# Mutating a minibinder against a Pleistophoridae glutaredoxin domain-containing protein

Target, a glutaredoxin domain-containing protein from Pleistophoridae: MAEILKTDIFPKINEVKEEKRNILIGFKECPYCVRAEEILELRKIEYVYVYRDKEKELEDEIKKCYGHETYPMIFIDGEFVGGCAELKDRYNC

Starting minibinder: GPGKRPMRFPVDKRKAAKVLGMSPSQEELAVKVLEAIVQEKFKVKAKAVFDEKKGDSYIEVELDLKDPADRELMNRIIDAQEAFARMA

Predicted structure:
């Protein structure tokens, strides 16, 4: 029973950090999300695309913890990077 | 044209109002001003969109991302928005 609760389908920030996950939270009609995907794919960085509202608790935590309320919301190696602009700066695009 | 779909460029309405010298009560008007700027600068139809439930704001433009010209246009709009946001 306790292990079932730890395997919920909605990851938390702590799980993202501990597992050093690469995650992009976005939506298909979001140009910044499209550009962020292009940057990650060009750099051959594997990531999980999480559609907005699929992990609402995670999105709420990101807003609370980082003050970031726009898409995309990006983690690289478990570290919160921010959005497209921050990703672009990190990879010199 | 065929293959175009509505692309939504996120806009921080509070920053938009700040850059335009507008009050917090005019945040949505600020986004509509940005809509007009995008429309004139890029010669596209642009539409301010507000999601009242989430408080999100967007500028919506019809683009076909399989068209290289539209992909370049998308990136020019992104660059313009980033330059605008730096003025805040």
């Amino acid at each position: 029973m306790a292990e079932i609760l730890k395997t919920d389908i909605f990851p938390k920030i702590n799980e993202v950090k501990e597992e050093k996950r690469n995650i992009l939270i976005g939506f298909k009609e979001c140009p910044y999300c499209v550009r962020a995907e292009e940057i990650l794919e060009l750099r051959k960085i594997e990531y999980v695309y999480v559609y907005r509202d699929k992990e609402k608790e995670l999105e709420d935590e990101i807003k609370k913890c980082y003050g970031h309320e726009t898409y995309p919301m990006i983690f690289i190696d478990g570290e919160f990077v921010g959005g497209c602009a921050e990703l672009k700066d990190r990879y010199n695009c | 044209g065929p293959g175009k779909r509505p692309m939504r460029f996120p806009v921080d309405k509070r920053k938009a109002a700040k850059v335009l010298g507008m009050s917090p009560s005019q945040e949505e008007l600020a986004v509509k001003v940005l809509e007009a700027i995008v429309q004139e600068k890029f010669k596209v139809k642009a539409k301010a969109v507000f999601d009242e439930k989430k408080g999100d704001s967007y500028i919506e433009v019809e683009l076909d991302l399989k068209d290289p010209a539209d992909r370049e246009l998308m990136n020019r709009i992104i660059d313009a928005q980033e330059a605008f946001a730096r003025m805040a």

Every structure and outcome here reflects a computer's prediction of the interface, and none was measured in a laboratory.

## Round 1: E82D

Glu82, in the binder's third helix, forms a salt bridge with target Lys88. Shortening it to aspartate is predicted to be helpful, and the variant becomes the running best.

Asp82 gives up the salt bridge and hydrogen-bonds to target Tyr32, while binder Gln81 loses its own bond to that tyrosine. The shorter side chain probably holds its carboxylate at a better distance for the tyrosine hydroxyl.

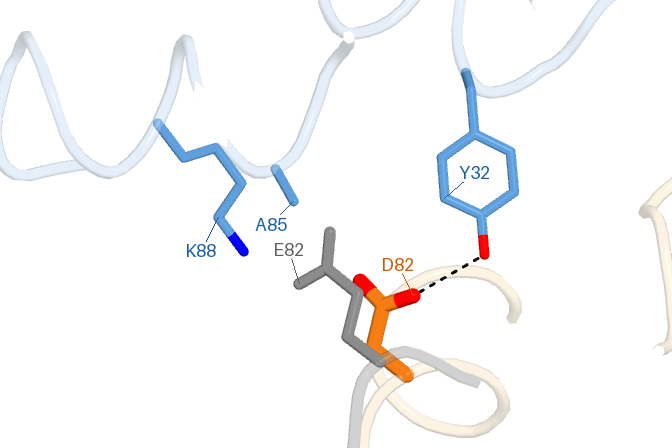
E82D with target Tyr32, Ala85 and Lys88, showing the old side chain in gray, the new one in orange and target residues in blue. The close-ups each come from a single predicted structure, whose polar contacts are dashed; the text goes by what most predictions agree on, which may be fewer bonds.

## Round 2: M7R, R71Q and M74K

Met7, in the binder's first strand, rests against target Glu29 and Pro31. In the third helix, Arg71 pairs with target Glu38, and Met74 lies against target Pro31, Val34 and Arg35. Together, the mutations are predicted to be very harmful and are discarded.

The variant cannot be placed reliably on the target. Putting positive charges against a largely nonpolar patch is a plausible cause, though no single mutation can be blamed.

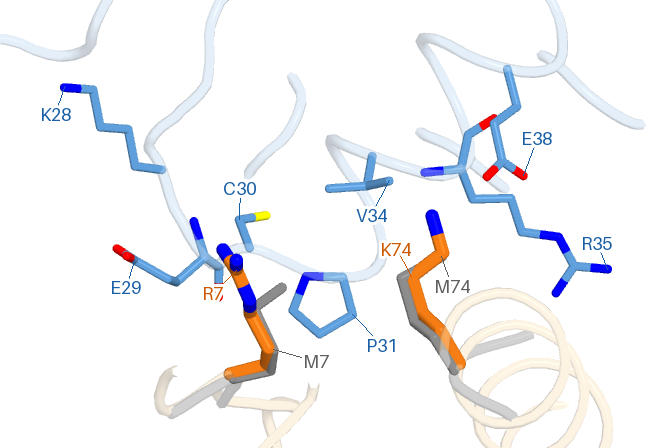
M7R and M74K laid onto the earlier design's pose, with target Glu29, Pro31, Val34, Arg35 and Glu38.

## Round 3: R71N

Binder Arg71, with its salt bridge to target Glu38, becomes asparagine. The change is predicted to be harmless but brings no gain, so arginine stays.

Asn71 hydrogen-bonds to the same glutamate. A neutral donor apparently serves about as well as a positive charge here.

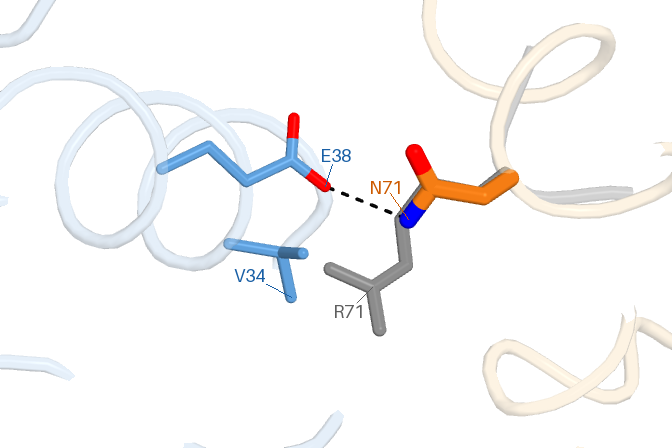
R71N with target Val34 and Glu38.

## Round 4: P6G and M7G

In the binder's first strand, Pro6 only grazes target Glu29, while Met7 lies against Glu29 and Pro31. Two glycines here are predicted to be harmful, leaving the running best unchanged.

Gly6 still grazes Glu29, and Gly7 makes a backbone hydrogen bond to it, but the methionine's packing is gone. That loss, along with a more flexible backbone, probably outweighs the new bond.

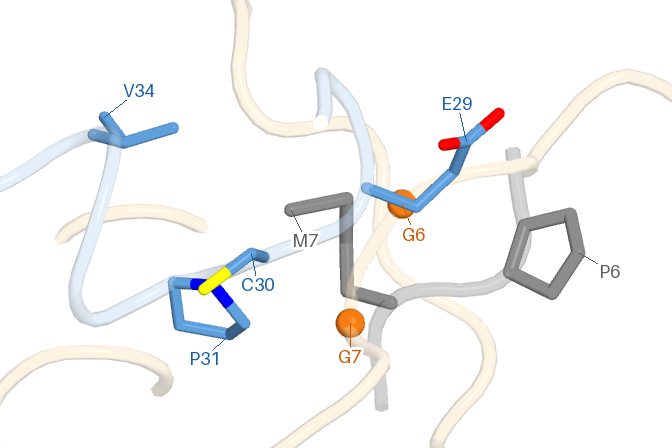
P6G and M7G with target Glu29, Cys30, Pro31 and Val34.

## Round 5: F9V and P10W

Farther along the strand, binder Phe9 contacts target Pro31, and binder Pro10 contacts target Tyr32. This pair of mutations is predicted to be severely harmful and is dropped.

No dependable binding arrangement emerges. Valine may be too short to replace the phenyl ring, or tryptophan too bulky for the proline's place; the round cannot separate these explanations.

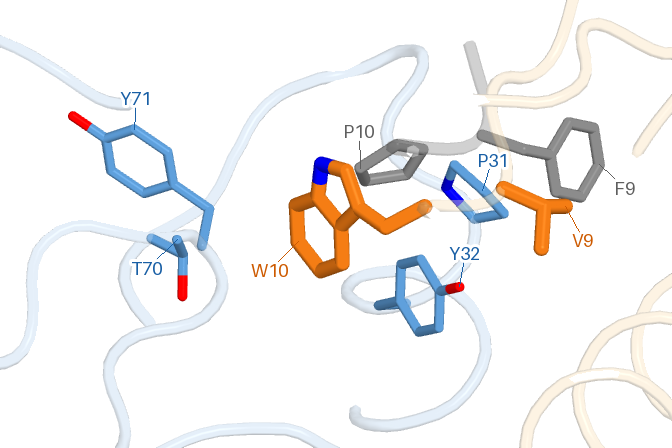
F9V and P10W with target Pro31, Tyr32, Thr70 and Tyr71.

## Round 6: N75W and D82V

On the binder's third helix, Asn75 leans against target Arg35 and hydrogen-bonds to Glu38, while Asp82 bonds to target Tyr32. Replacing both is predicted to be very harmful, so both remain.

The variant's position on the target becomes uncertain. Valine cannot make a side-chain hydrogen bond, and tryptophan may crowd the charged residues that asparagine meets, so either could be responsible.

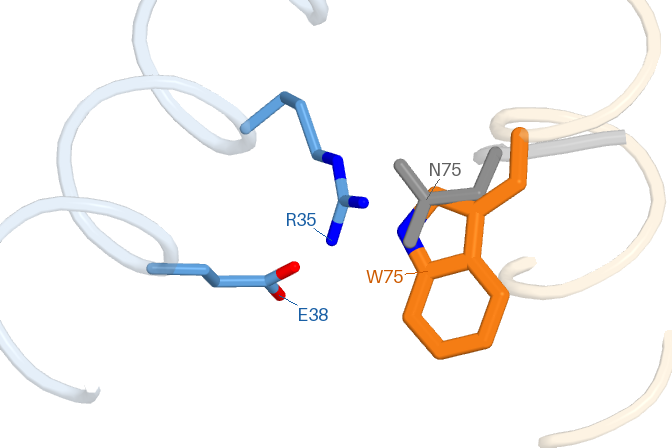
N75W with target Arg35 and Glu38.

## Round 7: R8P

Arg8, in the binder's first strand, makes a backbone-to-backbone hydrogen bond with target Glu29. Proline is predicted to be harmless here, with no advantage, and is not adopted.

Pro8 loses the bond and merely brushes Glu29 and Pro31. Elsewhere, binder Arg5 pairs with target Glu29, binder Arg71 reaches target Val34, and the hydrogen bond to target Tyr32 passes from Asp82 back to Gln81. These shifts may offset the loss.

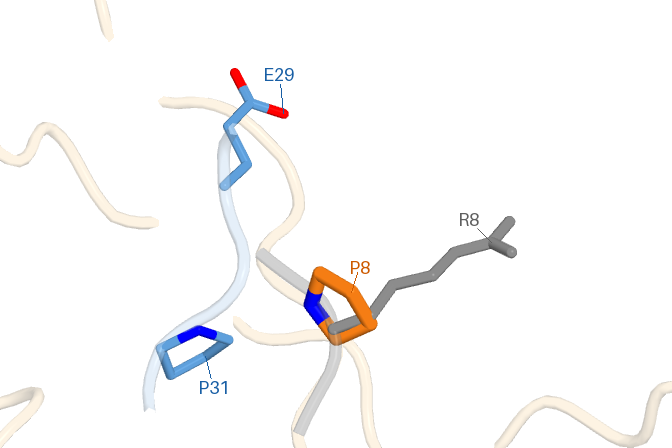
R8P with target Glu29 and Pro31.

## Round 8: R8Y and Y58F

Binder Arg8 has its backbone bond to target Glu29, while Tyr58, in the third strand, has no lasting target contact in the running best. The combination is predicted to be highly helpful and is carried forward.

Tyr8 keeps the backbone bond and lies against target Phe27 and Glu29, and Phe58 also meets Phe27. Binder Arg5 and Asp51 gain salt bridges to target Glu29 and Arg52, respectively, and binder Pro10 reaches target Cys30, although Asp82 loses its bond to Tyr32. Burying Phe27 with aromatic rings is the likely benefit, credited to the pair jointly.

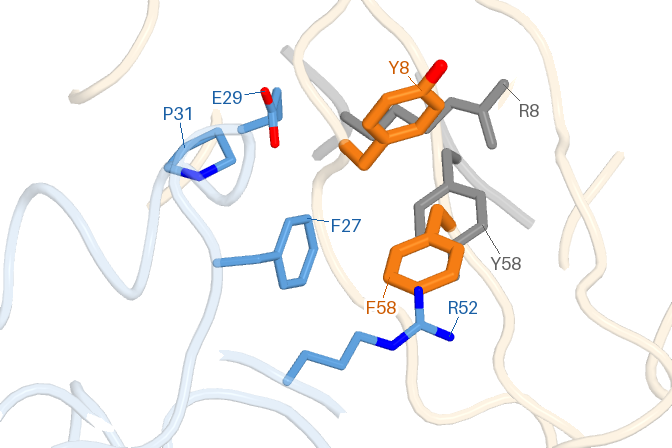
R8Y and Y58F with target Phe27, Glu29, Pro31 and Arg52.

## Round 9: M7Y, F9I and N75H

Binder Met7 contacts target Glu29 and Pro31, Phe9 contacts Pro31 and Tyr32, and Asn75 both rests against and hydrogen-bonds to target Arg35. The three mutations are predicted to be helpful and join the running best.

Tyr7 and Ile9 keep their predecessors' partners. His75 stays against Arg35 but hydrogen-bonds to target Glu38. Binder Asp51 and Lys54 lose their salt bridges to target Arg52 and Glu59, respectively, and Lys54 no longer sits near the like-charged Arg52. A closer fit around Pro31 may contribute, but the contacts do not single out a cause.

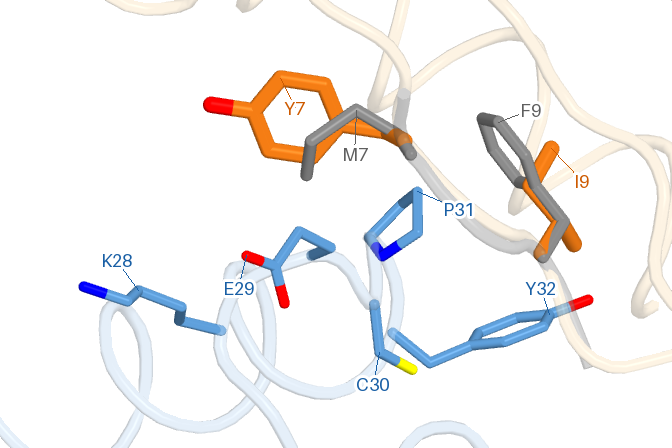
M7Y and F9I with target Glu29, Cys30, Pro31 and Tyr32.

## Round 10: M74H

Binder Met74 sits against target Pro31 and Val34. Histidine in its place is predicted to be very harmful, and methionine is retained.

The variant finds no convincing fit to the target. Because this mutation is made alone, it shows that position 74 is sensitive. A rigid, polar ring probably cannot follow this nonpolar surface as flexible methionine does, which suggests that Lys74 also contributes to the result of round 2.

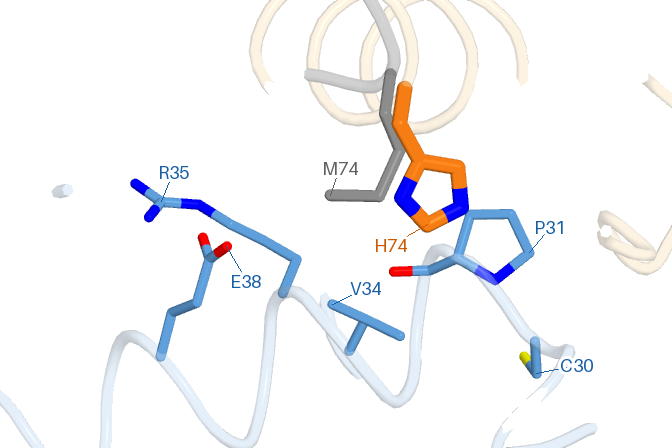
M74H laid onto the earlier design's pose, with target Pro31, Val34, Arg35 and Glu38.

## Round 11: R71K and A85L

In the binder's third helix, Arg71 touches target Glu38 and forms a salt bridge with it, while Ala85 has no consistent target partner. These mutations are predicted to be helpful, giving a new running best.

Lys71 preserves the salt bridge, and Leu85 likewise has no regular partner. Binder Pro10 gains contact with target Tyr71 and binder Asp51 pairs again with target Arg52, though binder Lys54 also returns near that arginine. The mutated residues' own contacts do not explain the gain, which may be indirect.

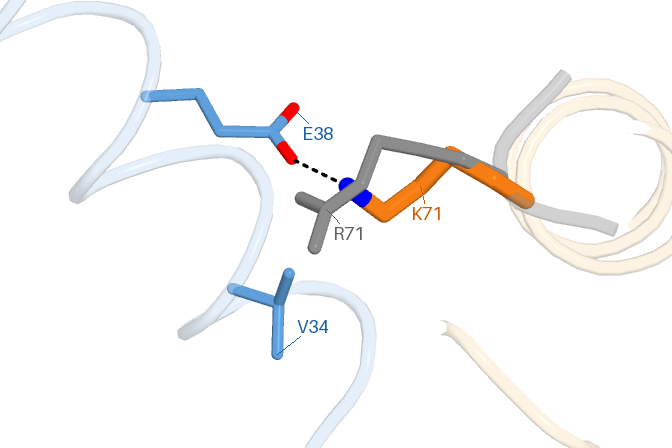
R71K with target Val34 and Glu38.

## Round 12: V11T and I78V

Val11, in a binder loop, lightly touches target Thr70. Ile78, in the third helix, nestles among target Pro31, Tyr32 and Arg35. Though chemically modest, the mutations are predicted to be severely harmful and are not kept.

Val78 reaches only Tyr32, Thr11 has no lasting contact, and binder Pro10 loses target Tyr71. A gap left by the shorter residue at 78 is the likeliest cause, but threonine may share responsibility.

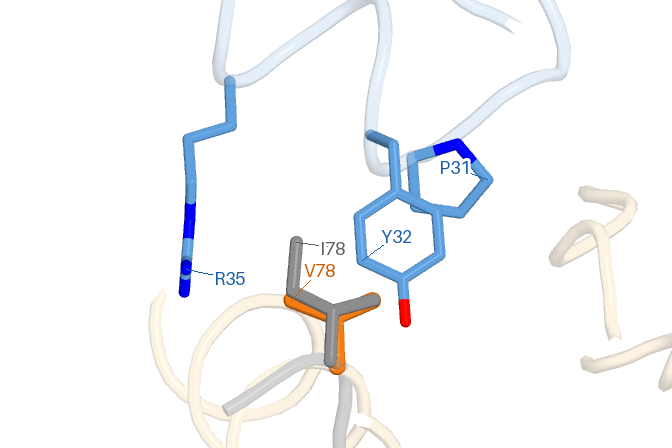
I78V with target Pro31, Tyr32 and Arg35.

## Round 13: Y7F and I9L

Binder Tyr7 lies against target Glu29 and Pro31, and Ile9 against Pro31 and Tyr32. Exchanging them for close relatives is predicted to be harmful, so the running best stands.

Phe7 and Leu9 keep the same partners, and binder Pro10 even adds target Thr70. The contacts do not account for the decline. The missing hydroxyl could matter, as could the loss of isoleucine's branching next to the backbone, which suits strands.

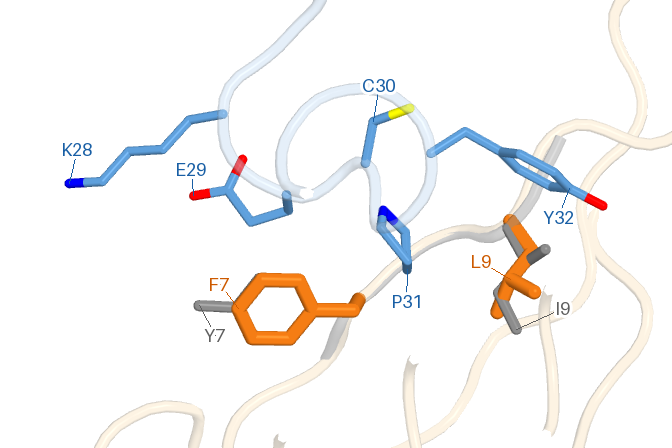
Y7F and I9L with target Glu29, Cys30, Pro31 and Tyr32.

## Round 14: K54Y and D79Q

Lys54, in a binder loop, sits near target Arg52, forms salt bridges with target Asp53 and Glu59, and hydrogen-bonds to target Tyr71. Binder Asp79, in the third helix, pairs with target Arg35. Neutralizing both is predicted to be very harmful, and the variant is set aside.

It yields no trustworthy model of the complex. Losing charge pairs in separate parts of the interface probably outweighs any relief of repulsion from Arg52.

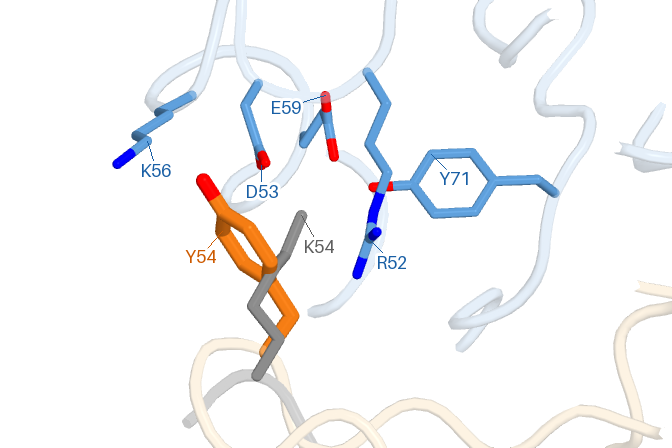
K54Y laid onto the earlier design's pose, with target Arg52, Asp53, Glu59 and Tyr71.

## Round 15: K54Y, M74L and H75D

Binder Lys54 has the polar partners just described, Met74 covers target Pro31 and Val34, and His75 rests against target Arg35 while hydrogen-bonding to it and Glu38. This combination is predicted to be highly harmful and is not carried forward.

Tyr54 touches target Asp53 and Lys56 without forming salt bridges. Leu74 keeps only Pro31, and binder Leu65 also loses Val34. Asp75 pairs with Arg35 but drops Glu38, and binder Ile78 gains a backbone hydrogen bond to target Tyr32. Uncovering Val34 and removing the lysine's charge probably cost more than these gains supply.

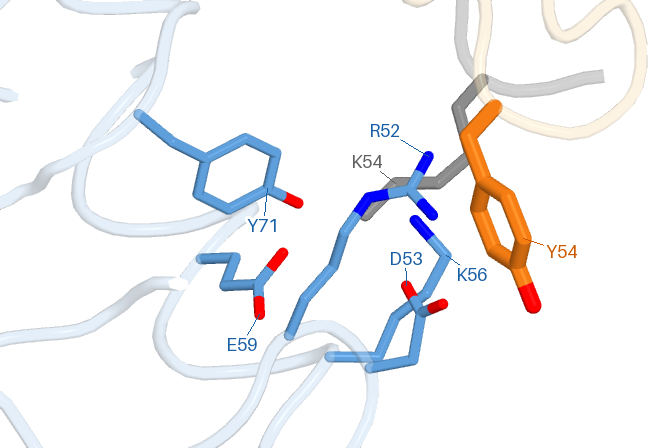
K54Y with target Arg52, Asp53, Lys56, Glu59 and Tyr71.

## Round 16: R5H and R86N

Arg5, in the binder's first strand, lies against target Glu29 and forms a salt bridge with it. Arg86, in the third helix, pairs with target Asp89. Replacing them is predicted to be harmless, though no improvement, so both arginines stay.

Neither His5 nor Asn86 maintains a target contact. These outlying salt bridges probably add little, as is common for charge pairs exposed to water.

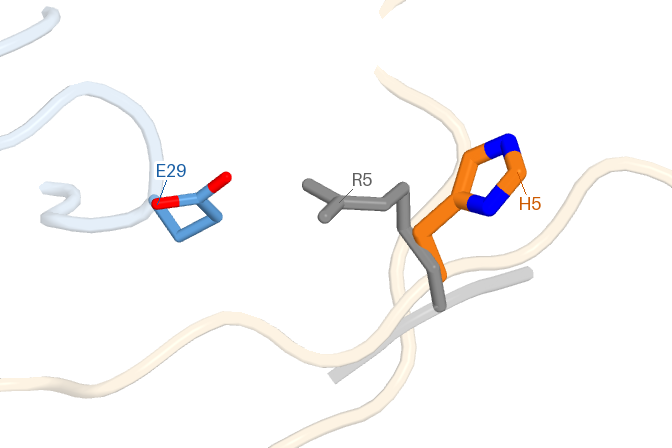
R5H with target Glu29.

## The resulting design

The overall best is the round 11 design, carrying M7Y, R8Y, F9I, Y58F, R71K, N75H, E82D and A85L. It is predicted to be far better than the start, with a confidently modelled interface.

Final sequence: GPGKRPYYIPVDKRKAAKVLGMSPSQEELAVKVLEAIVQEKFKVKAKAVFDEKKGDSFIEVELDLKDPADKELMHRIIDAQDAFLRMA

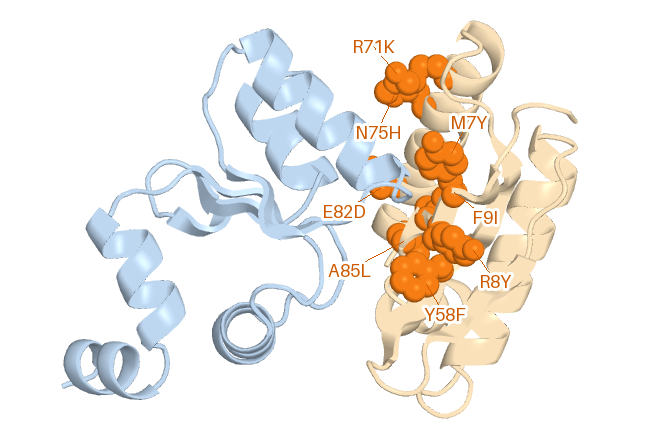
The final complex, with the target in pale blue, the binder in pale orange and side chains that differ from the start as orange spheres.

## What this target wants from a binder

The predictions favor close nonpolar coverage of target Phe27, Pro31, Tyr32 and Val34. Aromatic residues at binder positions 8 and 58 cover Phe27, while Tyr7, Ile9 and Pro10 follow the stretch from Glu29 to Tyr32. From the helix, flexible Met74 and branched Ile78 complete the patch, with Leu65 in a loop helping to cover Val34.

Around this core, the predictions favor complementary polar groups: binder Lys54 for target Asp53 and Glu59, Asp79 for Arg35, His75 for Arg35 and Glu38, a hydrogen-bond donor at 71 for Glu38, and short Asp82 for Tyr32. The arginines at 5 and 86 appear dispensable.

The clearest thing to avoid is histidine at binder position 74. Other replacements there, glycines at 6 and 7, valine at 78, tryptophan at 10 or 75, and tyrosine at 54 are also disfavored, although they appear only in combinations and their individual costs remain uncertain.